# Mutating an antibody against an Aspergillus inhibitor I9 domain

The surface this antibody covers is a stretch of beta strands and neighboring loops, where hydrophobic side chains sit among histidines and charged groups. It belongs to an inhibitor I9 domain-containing protein from Aspergillus. All structures and outcomes here are computed, not measured.

Target: MPTYMIKLKPTATDDDIKAVKDKAVSNGGTITHEYKLIKGFAVEMPEQVTSMSFVEEHPHVEHVELDQTIKI

Starting Fv: VH: QVQLVQSGAEVKKPGASVKVSCKASGYTIAEHATNWVRQATGQGLEWMGGMDLGYERIGYAQKFQGRVTMTTNTAISTAYMELSSLRSEDTAVYYCVRLGSEFPKGRRLNWGDPWGQGTLVTVSS VL: QSVLTQPPSASGTPGQRVTISCSGSSSNIGSNGASWYQQLPGTAPKLLIYSNNKRPSGVPDRFSGSKSGTSASLAIGGLQSEDEADYYCAAGDIGHNLATVFGGGTRLTVL

Co-folded model of the target and the binder:
């Protein structure tokens, strides 16, 4: 199950972050981490989900990255 | 006006440690990863490691694992690289580098911009 | 030993076009794209090309980059004496998003 890191714009509110999380969860995602120094989170998605456009197109999302990194 | 300004040149003896500072201005340091790259005289560029505070990631090149520590003080926008157990082969110019990134189809592409001015570390007996 | 392979030297005369090759693998250039840096004597490297073929503001359009499979190329058209420098290619590594692998550098001489 691939993990994506979703970064929101610095101007996003807590409600905006929640809306983006809810969108990911409604598409089968599980939130695995929430970042402290940036507005963003990690979400594990089902392998059937082949496009993150439903999140990338959200007005408060800055970018989406596929996690290819060994965690600290 | 994005800029990285490094601490001054250092002369060390074998077995000592060095800590190089890198002050960032013109951007929020947690919003970009910082890499450290060194270059021995007349030689090429060698990646040592990097730190991304925002994504809570750090990585060291295998060659330096156990000898290098990278830290950041966000209150003063300053990154640090400490290299211990210095040898003469560690004589080099040390650069801090901000990573720019883009994410076509979720895949990270990185590049270094800007680079600090470099810090010469000389290790001699 | 550099991970990416570049010719150690290149040369041209003013006005000519010079290319510098950079050979990698599927785990670096093939998957993570290439960047190029110019290093004038006694100075820090400066970004010249990012994301395979893009120029940052302030880099003349006579500099161009390309990628084909696992290789990258830097082209310098209309060669000028100020282009005499060392040139490095670099790429990410698929196994670690902070890692950068470098070529060994190419010393360009303008004759």
């Amino acid at each position: 199950m691939p993990t994506y890191m979703i970064k929101l714009k610095p101007t996003a509110t807590d409600d905006d972050i929640k809306a983006v999380k809810d969108k990911a969860v409604s598409n089968g995602g599980t939130i695995t981490h929430e970042y402290k120094l940036i507005k963003g989170f990690a979400v594990e998605m089902p392998e059937q989900v082949t496009s993150m456009s439903f999140v990338e197109e959200h007005p408060h999302v800055e970018h989406v990255e596929l996690d290819q990194t060994i965690k600290i | 006006q994005v800029q990285l300004v490094q601490s001054g040149a250092e002369v060390k003896k074998p077995g000592a440690s060095v800590k190089v500072s890198c002050k960032a201005s013109g951007y929020t340091i947690a919003e970009h990863a910082t890499n450290w790259v060194r270059q021995a005289t007349g030689q090429g560029l060698e990646w040592m490691g990097g730190m991304d505070l925002g994504y809570e990631r750090i990585g060291y090149a295998q060659k330096f694992q156990g000898r290098v520590t990278m830290t950041t003080n966000t209150a003063i926008s300053t990154a640090y690289m400490e290299l211990s157990s210095l040898r003469s082969e560690d004589t080099a110019v040390y650069y801090c580098v901000r990573l720019g990134s883009e994410f076509p189809k979720g895949r990270r592409l990185n590049w270094g911009d800007p680079w600090g001015q470099g810090t010469l570390v000389t290790v001699s007996s | 030993q550099s991970v990416l392979t570049q010719p150690p030297s290149a040369s041209g005369t003013p006005g000519q076009r010079v290319t510098i090759s950079c050979s990698g693998s599927s785990s670096n250039i093939g998957s993570n794209g290439a960047s190029w840096y110019q290093q004038l004597p006694g100075t820090a490297p400066k970004l010249l090309i990012y994301s395979n073929n893009k120029r940052p503001s302030g880099v003349p359009d006579r500099f161009s980059g390309s990628k084909s499979g696992t290789s990258a190329s830097l082209a310098i058209g209309g060669l000028q004496s100020e282009d005499e420098a060392d040139y490095y290619c670099a790429a990410g590594d698929i196994g670690h998003n902070l890692a950068t692998v470098f070529g060994g550098g190419t010393r360009l001489t303008v004759l």

Numbering runs sequentially along each chain. Antibody residues are marked VH or VL, and unmarked residues belong to the target. Each candidate is built on and compared with the template, the best design so far.

## VH Gly54→Leu and VH Phe103→Arg

Q: Are VH Gly54→Leu and VH Phe103→Arg deleterious to binding?

A: Yes, they are predicted to be, so the template stays. In CDR-H3, VH Arg103 hydrogen-bonds to His63 and forms a salt bridge with Glu65, residues the phenylalanine lay against. In CDR-H2, VH Leu54 reaches Ile38, which glycine only grazed. However, VH Ala30 and VH Leu53 both lose Leu37, which may outweigh the gains.

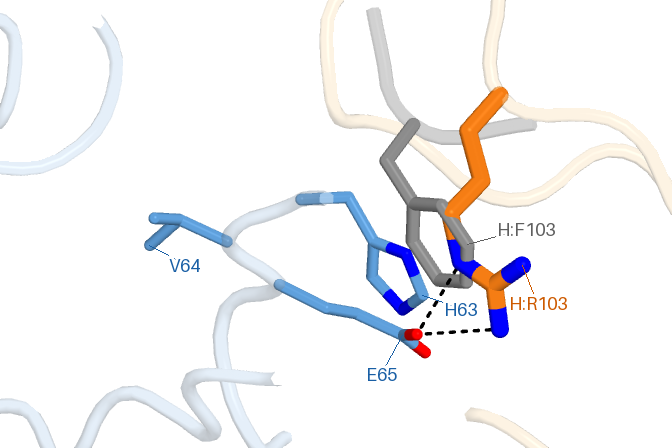
VH Phe103→Arg beside His63, Val64 and Glu65, with the old side chain gray, the new one orange and target residues blue. Only one of the repeated predictions is pictured each time, with dashes for its possible hydrogen bonds; a bond that most other predictions lack is treated as absent in the text.

## VH Gly54→His and VH Arg108→Tyr

Q: After VH Gly54→His and VH Arg108→Tyr, does binding go down?

A: Yes, predicted binding drops sharply, and the template stays. The candidate has no reliable placement on the target. Tyrosine cannot reproduce the salt bridge from VH Arg108 in CDR-H3 to Glu65, and histidine may crowd the space beside Tyr35 and Ile38.

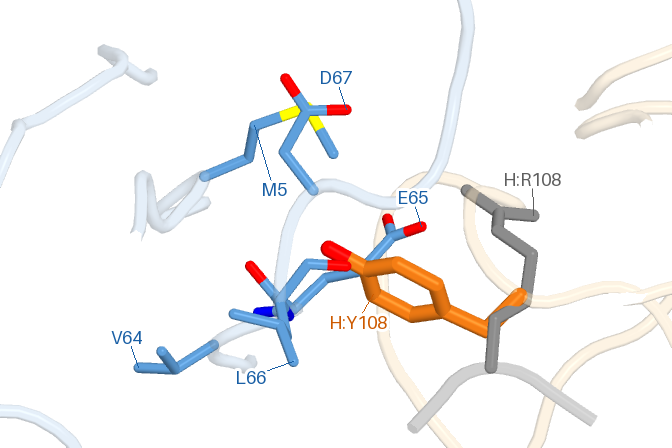
VH Arg108→Tyr near Met5, Glu65 and Asp67, with the variant laid onto the template's pose.

## VH Arg57→Asp and VH Gly106→Ile

Q: Is binding enhanced by VH Arg57→Asp and VH Gly106→Ile?

A: No, it is predicted to be greatly diminished, so neither is kept. The binding mode becomes uncertain. VH Arg57 in CDR-H2 rested on Met5 and Thr69, and aspartate is both shorter and possibly repelled by nearby Glu65. In CDR-H3, isoleucine adds bulk where glycine skimmed Glu56 and Val64 through Leu66.

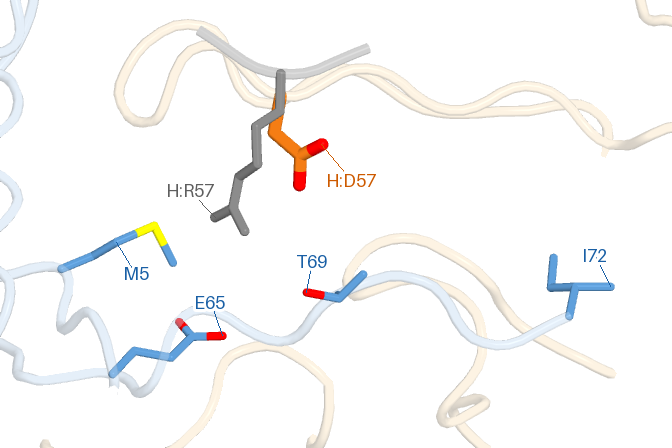
VH Arg57→Asp with Met5, Glu65, Thr69 and Ile72.

## VH Tyr55→Phe and VH Phe103→Tyr

Q: Are VH Tyr55→Phe and VH Phe103→Tyr deleterious to binding?

A: No, the pair is predicted to be advantageous and enters the template. Without its hydroxyl, VH position 55 loses a hydrogen bond to His63, but the ring now fits against His63 and Lys7 as well as Met5, Tyr35 and Ile38. This pocket may prefer a nonpolar ring. VH Tyr103 keeps His63 while easing off Glu65. Either mutation could supply the gain.

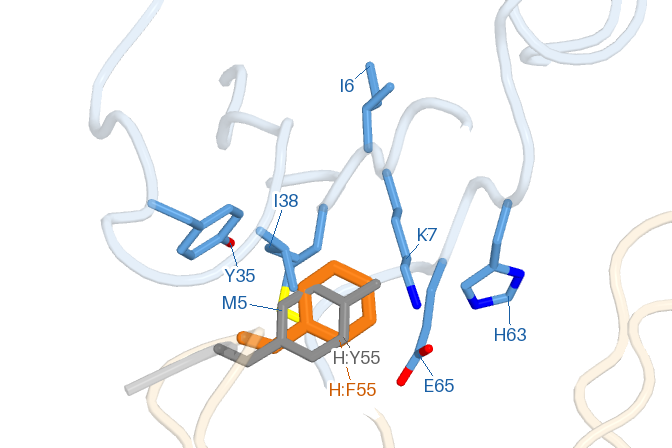
VH Tyr55→Phe among Met5, Lys7, Tyr35, Ile38 and His63.

## VH Gly106→Ser and VL Ile94→Val

Q: Does binding fall with VH Gly106→Ser and VL Ile94→Val?

A: No, predicted binding rises instead, and both are carried forward. Where glycine merely brushed the target's helical Glu56, VH Ser106 hydrogen-bonds to it, nestles against Tyr4 and Val64, and pairs backbones with Leu66. In CDR-L3, VL Val94 loses the backbone hydrogen bond isoleucine made to Gln68. The antibody also shifts, bringing VH Phe55 against Ile6 and Glu65, so the benefit may extend beyond the serine.

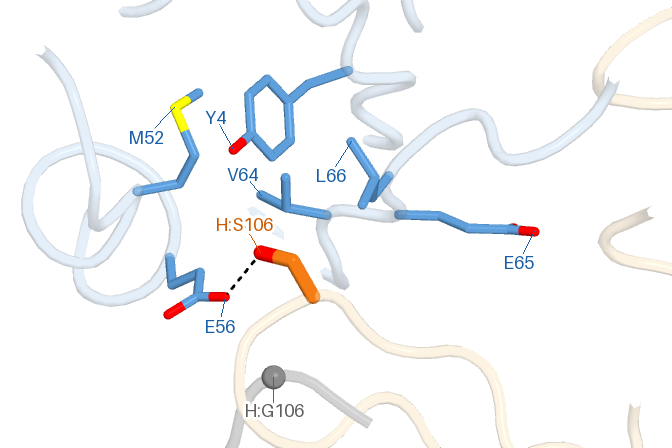
VH Gly106→Ser with Tyr4, Glu56, Val64 and Leu66.

## VH Ser106→Leu and VL Asn32→Lys

Q: Do VH Ser106→Leu and VL Asn32→Lys enhance binding?

A: No, modelled binding is diminished, and the template stands. VH Leu106 keeps Tyr4 and Val64 and reaches Met52, but the hydrogen bonds to the target's Glu56 and Leu66 disappear. VH Phe55 also slips off Ile6 and Glu65. A new hydrogen bond to Gln68 from VL Lys32, at a previously idle CDR-L1 position, apparently cannot compensate.

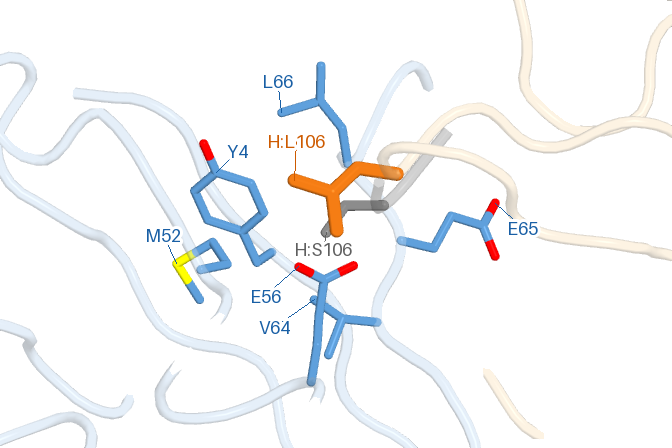
VH Ser106→Leu with Tyr4, Met52, Glu56, Val64 and Leu66.

## VH Gly54→Val and VH Phe55→Met

Q: Do VH Gly54→Val and VH Phe55→Met harm binding?

A: Yes, severely in the prediction, so both are dropped. No dependable complex emerges. Flexible methionine may fill the pocket around Met5, Tyr35 and Ile38 less well than a flat ring, while valine restricts the backbone next door.

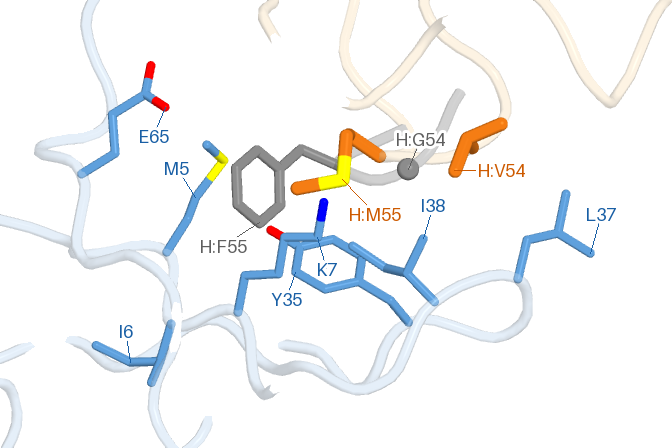
VH Phe55→Met and VH Gly54→Val near Met5, Lys7, Tyr35 and Ile38.

## VH Glu56→Tyr and VL Val94→Thr

Q: After VH Glu56→Tyr and VL Val94→Thr, does binding go down?

A: Yes, predicted binding falls a long way, and the template is unchanged. The antibody's position is unresolved. VH Glu56 in CDR-H2 lay against Tyr35 and hydrogen-bonded to His33 and the Lys36 backbone. VL Val94 hardly met Gln68, so losing the carboxylate seems the likelier cause.

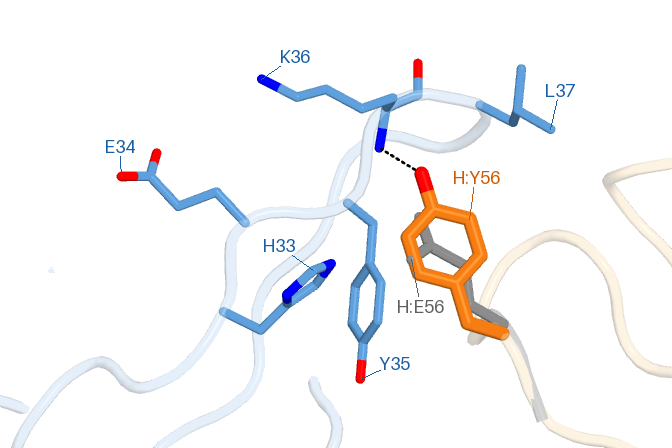
VH Glu56→Tyr beside the target's His33 through Leu37.

## VH Ala30→Leu and VL Gly95→Leu

Q: Is binding enhanced by VH Ala30→Leu and VL Gly95→Leu?

A: Yes, it is predicted to be enhanced, and this becomes the template. In CDR-H1, VH Leu30 covers Ile38 as well as the Leu37 that alanine reached. In CDR-L3, VL Leu95 turns a glancing approach to Ile70 into side-chain contact and a backbone hydrogen bond. Both plausibly bury more hydrophobic surface, though their shares cannot be separated.

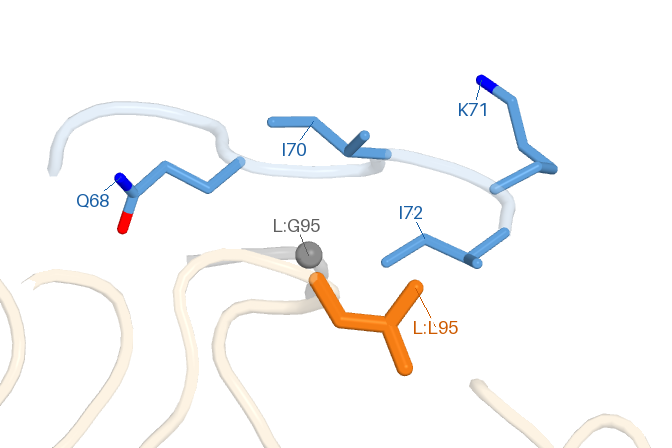
VL Gly95→Leu with Gln68, Ile70, Lys71 and Ile72.

## VH Ser106→Gly and VL Leu95→Gly

Q: Are VH Ser106→Gly and VL Leu95→Gly deleterious to binding?

A: Yes, the predicted damage is large, so the template stays. VH Gly106 retains the backbone bond to Leu66 but gives up the target's Tyr4, Glu56 and Val64. VL Gly95 lets go of Ile70. The two reversions weaken separate footholds at once.

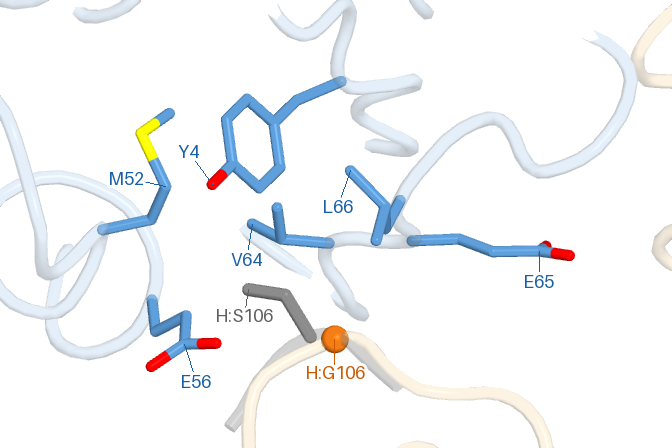
VH Ser106→Gly with Tyr4, Glu56, Val64 and Leu66.

## VL Val94→Leu and VL Leu95→Ile

Q: Does binding drop with VL Val94→Leu and VL Leu95→Ile?

A: No, predicted binding stays about level, and the template is retained. VL Leu94 settles against Gln68, which valine only skirted, while VL Ile95 loses the close fit and backbone bond to Ile70. The effects may cancel, or both may be small.

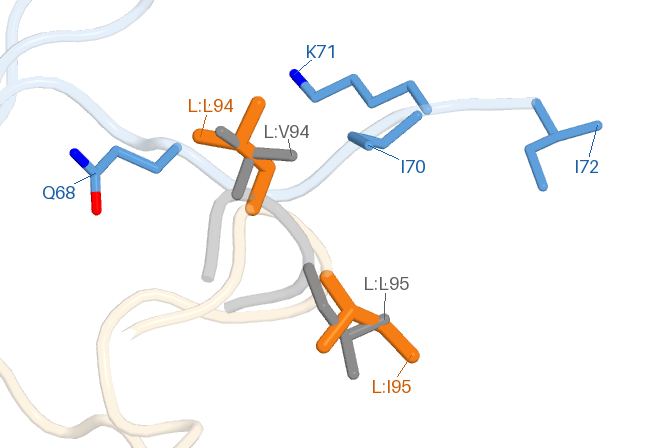
VL Leu95→Ile and VL Val94→Leu near Gln68, Ile70, Lys71 and Ile72.

## VH Arg108→His and VL Leu95→Tyr

Q: Do VH Arg108→His and VL Leu95→Tyr improve binding?

A: No, computed binding is diminished, and neither is adopted. VH His108 loses the Glu65 salt bridge and finds no lasting partner, and VL Tyr95 leaves Ile70. VH Tyr103 also loses Glu65, and VH Ser106 loses Tyr4 and Val64. New contacts elsewhere with Lys7, His63 and Thr69 seem insufficient to offset this loosening of CDR-H3.

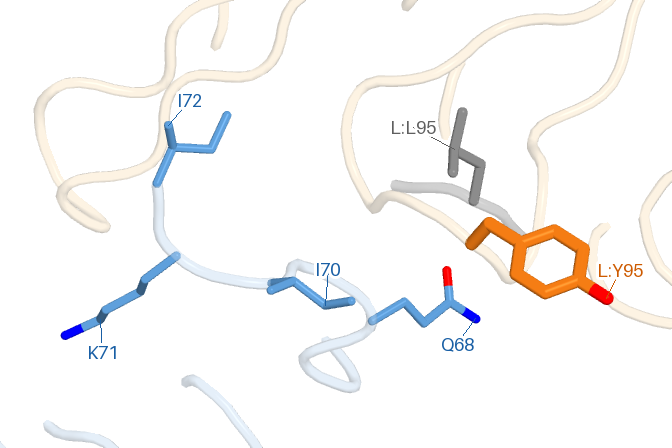
VL Leu95→Tyr with Gln68, Ile70, Lys71 and Ile72.

## VH Phe55→Met and VH Glu56→Tyr

Q: Are VH Phe55→Met and VH Glu56→Tyr detrimental to binding?

A: Yes, they are predicted to be highly so, and the template stands. VH Met55 holds Met5, Tyr35 and Ile38 but misses Ile6, Lys7, His63 and Glu65. VH Tyr56 keeps Tyr35 without the hydrogen bonds to His33 and Lys36. Hydrophobic contact alone seems a poor substitute for the ring and carboxylate.

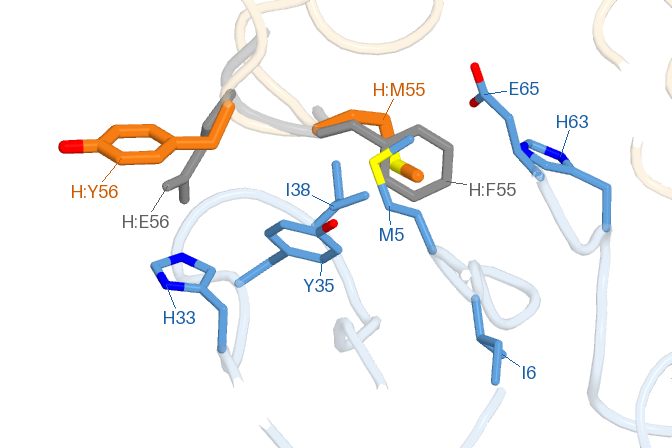
VH Phe55→Met and VH Glu56→Tyr near Met5, His33, Tyr35, Ile38 and His63.

## VH Leu30→Tyr and VL Leu95→Gln

Q: After VH Leu30→Tyr and VL Leu95→Gln, does binding go down?

A: No, it is predicted to stay roughly level, so the template remains. VH Tyr30 covers Leu37 and Ile38 as leucine did, while VL Gln95 only brushes Ile70. VH Glu31 gains a salt bridge with Lys7 but approaches the like-charged Glu62. Again, the close hold on Ile70 looks dispensable.

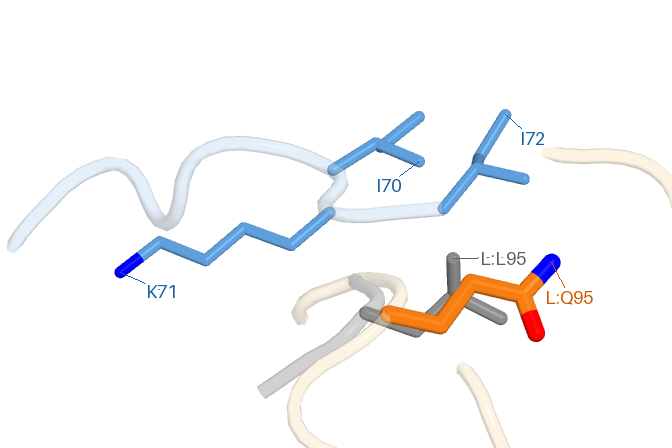
VL Leu95→Gln beside Ile70, Lys71 and Ile72.

## VH Glu56→Thr and VL Asn97→Ala

Q: Is binding enhanced by VH Glu56→Thr and VL Asn97→Ala?

A: No, predicted binding is much diminished, and both are discarded. The antibody finds no convincing placement. Threonine is probably too short to bridge His33 and Lys36. Alanine cannot make the hydrogen bonds that VL Asn97 in CDR-L3 made to Glu65 and the backbones of Leu66 and Gln68.

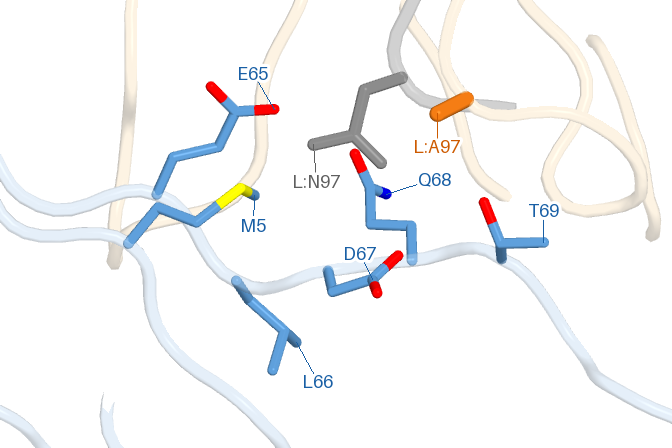
VL Asn97→Ala near Met5 and Glu65 through Thr69.

## VH Gly54→Asn and VH Lys105→Arg

Q: Are VH Gly54→Asn and VH Lys105→Arg deleterious to binding?

A: Yes, strongly in the prediction, so the template stays. The contacts do not explain it. VH Asn54 gains Ile38 and a hydrogen bond to Lys7, and VH Arg105 in CDR-H3 grazes the target's Glu56 just as lysine did. Every candidate replacing VH Gly54 fares worse, suggesting that the loop needs glycine's backbone freedom.

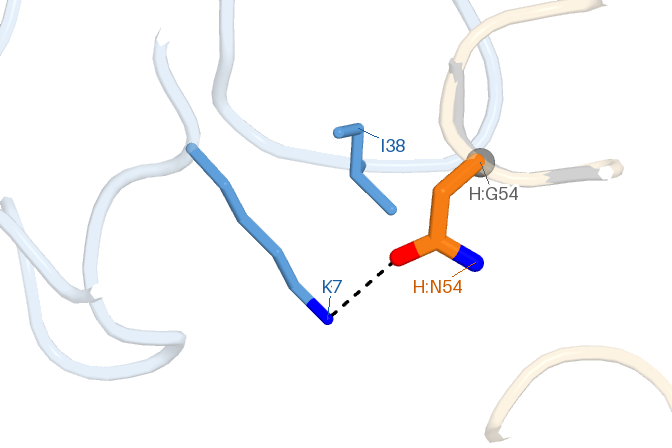
VH Gly54→Asn with Lys7 and Ile38.

## VH Tyr103→Asp and VH Arg108→Val

Q: Does binding fall with VH Tyr103→Asp and VH Arg108→Val?

A: Yes, predicted binding falls steeply, and neither is kept. VH Asp103 abandons His63 and Glu65, VH Val108 cannot form the salt bridge, and VH Ser106 loses Val64. Removing a positive charge and adding a negative one probably suits the area around Glu65 poorly.

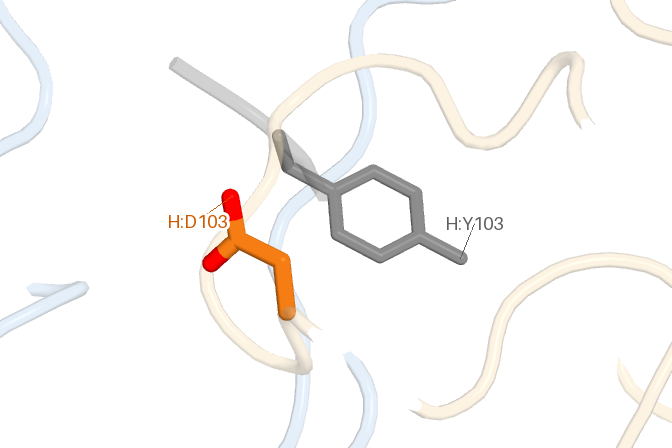
VH Tyr103→Asp, with the old binder laid onto the new pose and no target residue close enough to draw.

## The resulting design

The best design combines VH Ala30→Leu, VH Tyr55→Phe, VH Phe103→Tyr, VH Gly106→Ser, VL Ile94→Val and VL Gly95→Leu. It is predicted to bind far better than the start, with a confidently modelled interface.

Final Fv: VH: QVQLVQSGAEVKKPGASVKVSCKASGYTILEHATNWVRQATGQGLEWMGGMDLGFERIGYAQKFQGRVTMTTNTAISTAYMELSSLRSEDTAVYYCVRLGSEYPKSRRLNWGDPWGQGTLVTVSS VL: QSVLTQPPSASGTPGQRVTISCSGSSSNIGSNGASWYQQLPGTAPKLLIYSNNKRPSGVPDRFSGSKSGTSASLAIGGLQSEDEADYYCAAGDVLHNLATVFGGGTRLTVL

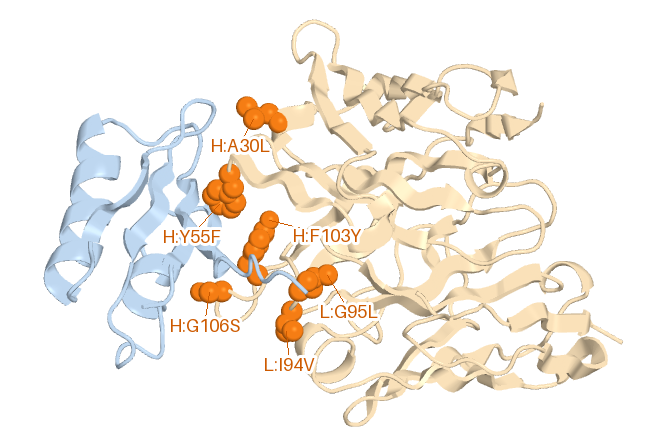
The final complex, with the target pale blue, the binder pale orange and side chains that differ from the start as orange spheres.

## What this target wants from a binder

Because the mutations come in pairs, single-position preferences are inferences. In CDR-H2, the predictions favor glycine at VH 54, phenylalanine at VH 55 for the pocket lined by Met5, Tyr35 and Ile38, and glutamate at VH 56 to bond with His33 and the Lys36 backbone.

Around Glu65 and Asp67, they favor positive charges and hydrogen-bond donors. VH Arg108 and VL Asn97 engage Glu65, and VH Arg57 pairs with Asp67 in the final model. An aromatic ring at VH 103 covers His63, while a small, polar serine at VH 106 fits among the target's Tyr4, Glu56 and Val64.

The edges appear more forgiving. Leucine or tyrosine at VH 30 covers Leu37 and Ile38, and candidates with leucine, isoleucine or glutamine at VL 95 fare similarly.

The predictions argue against adding a side chain at VH 54, losing the ring at VH 55, putting hydrophobic bulk at VH 106, introducing acids near Glu65, or removing the polar anchors at VH 56, VH 108 and VL 97.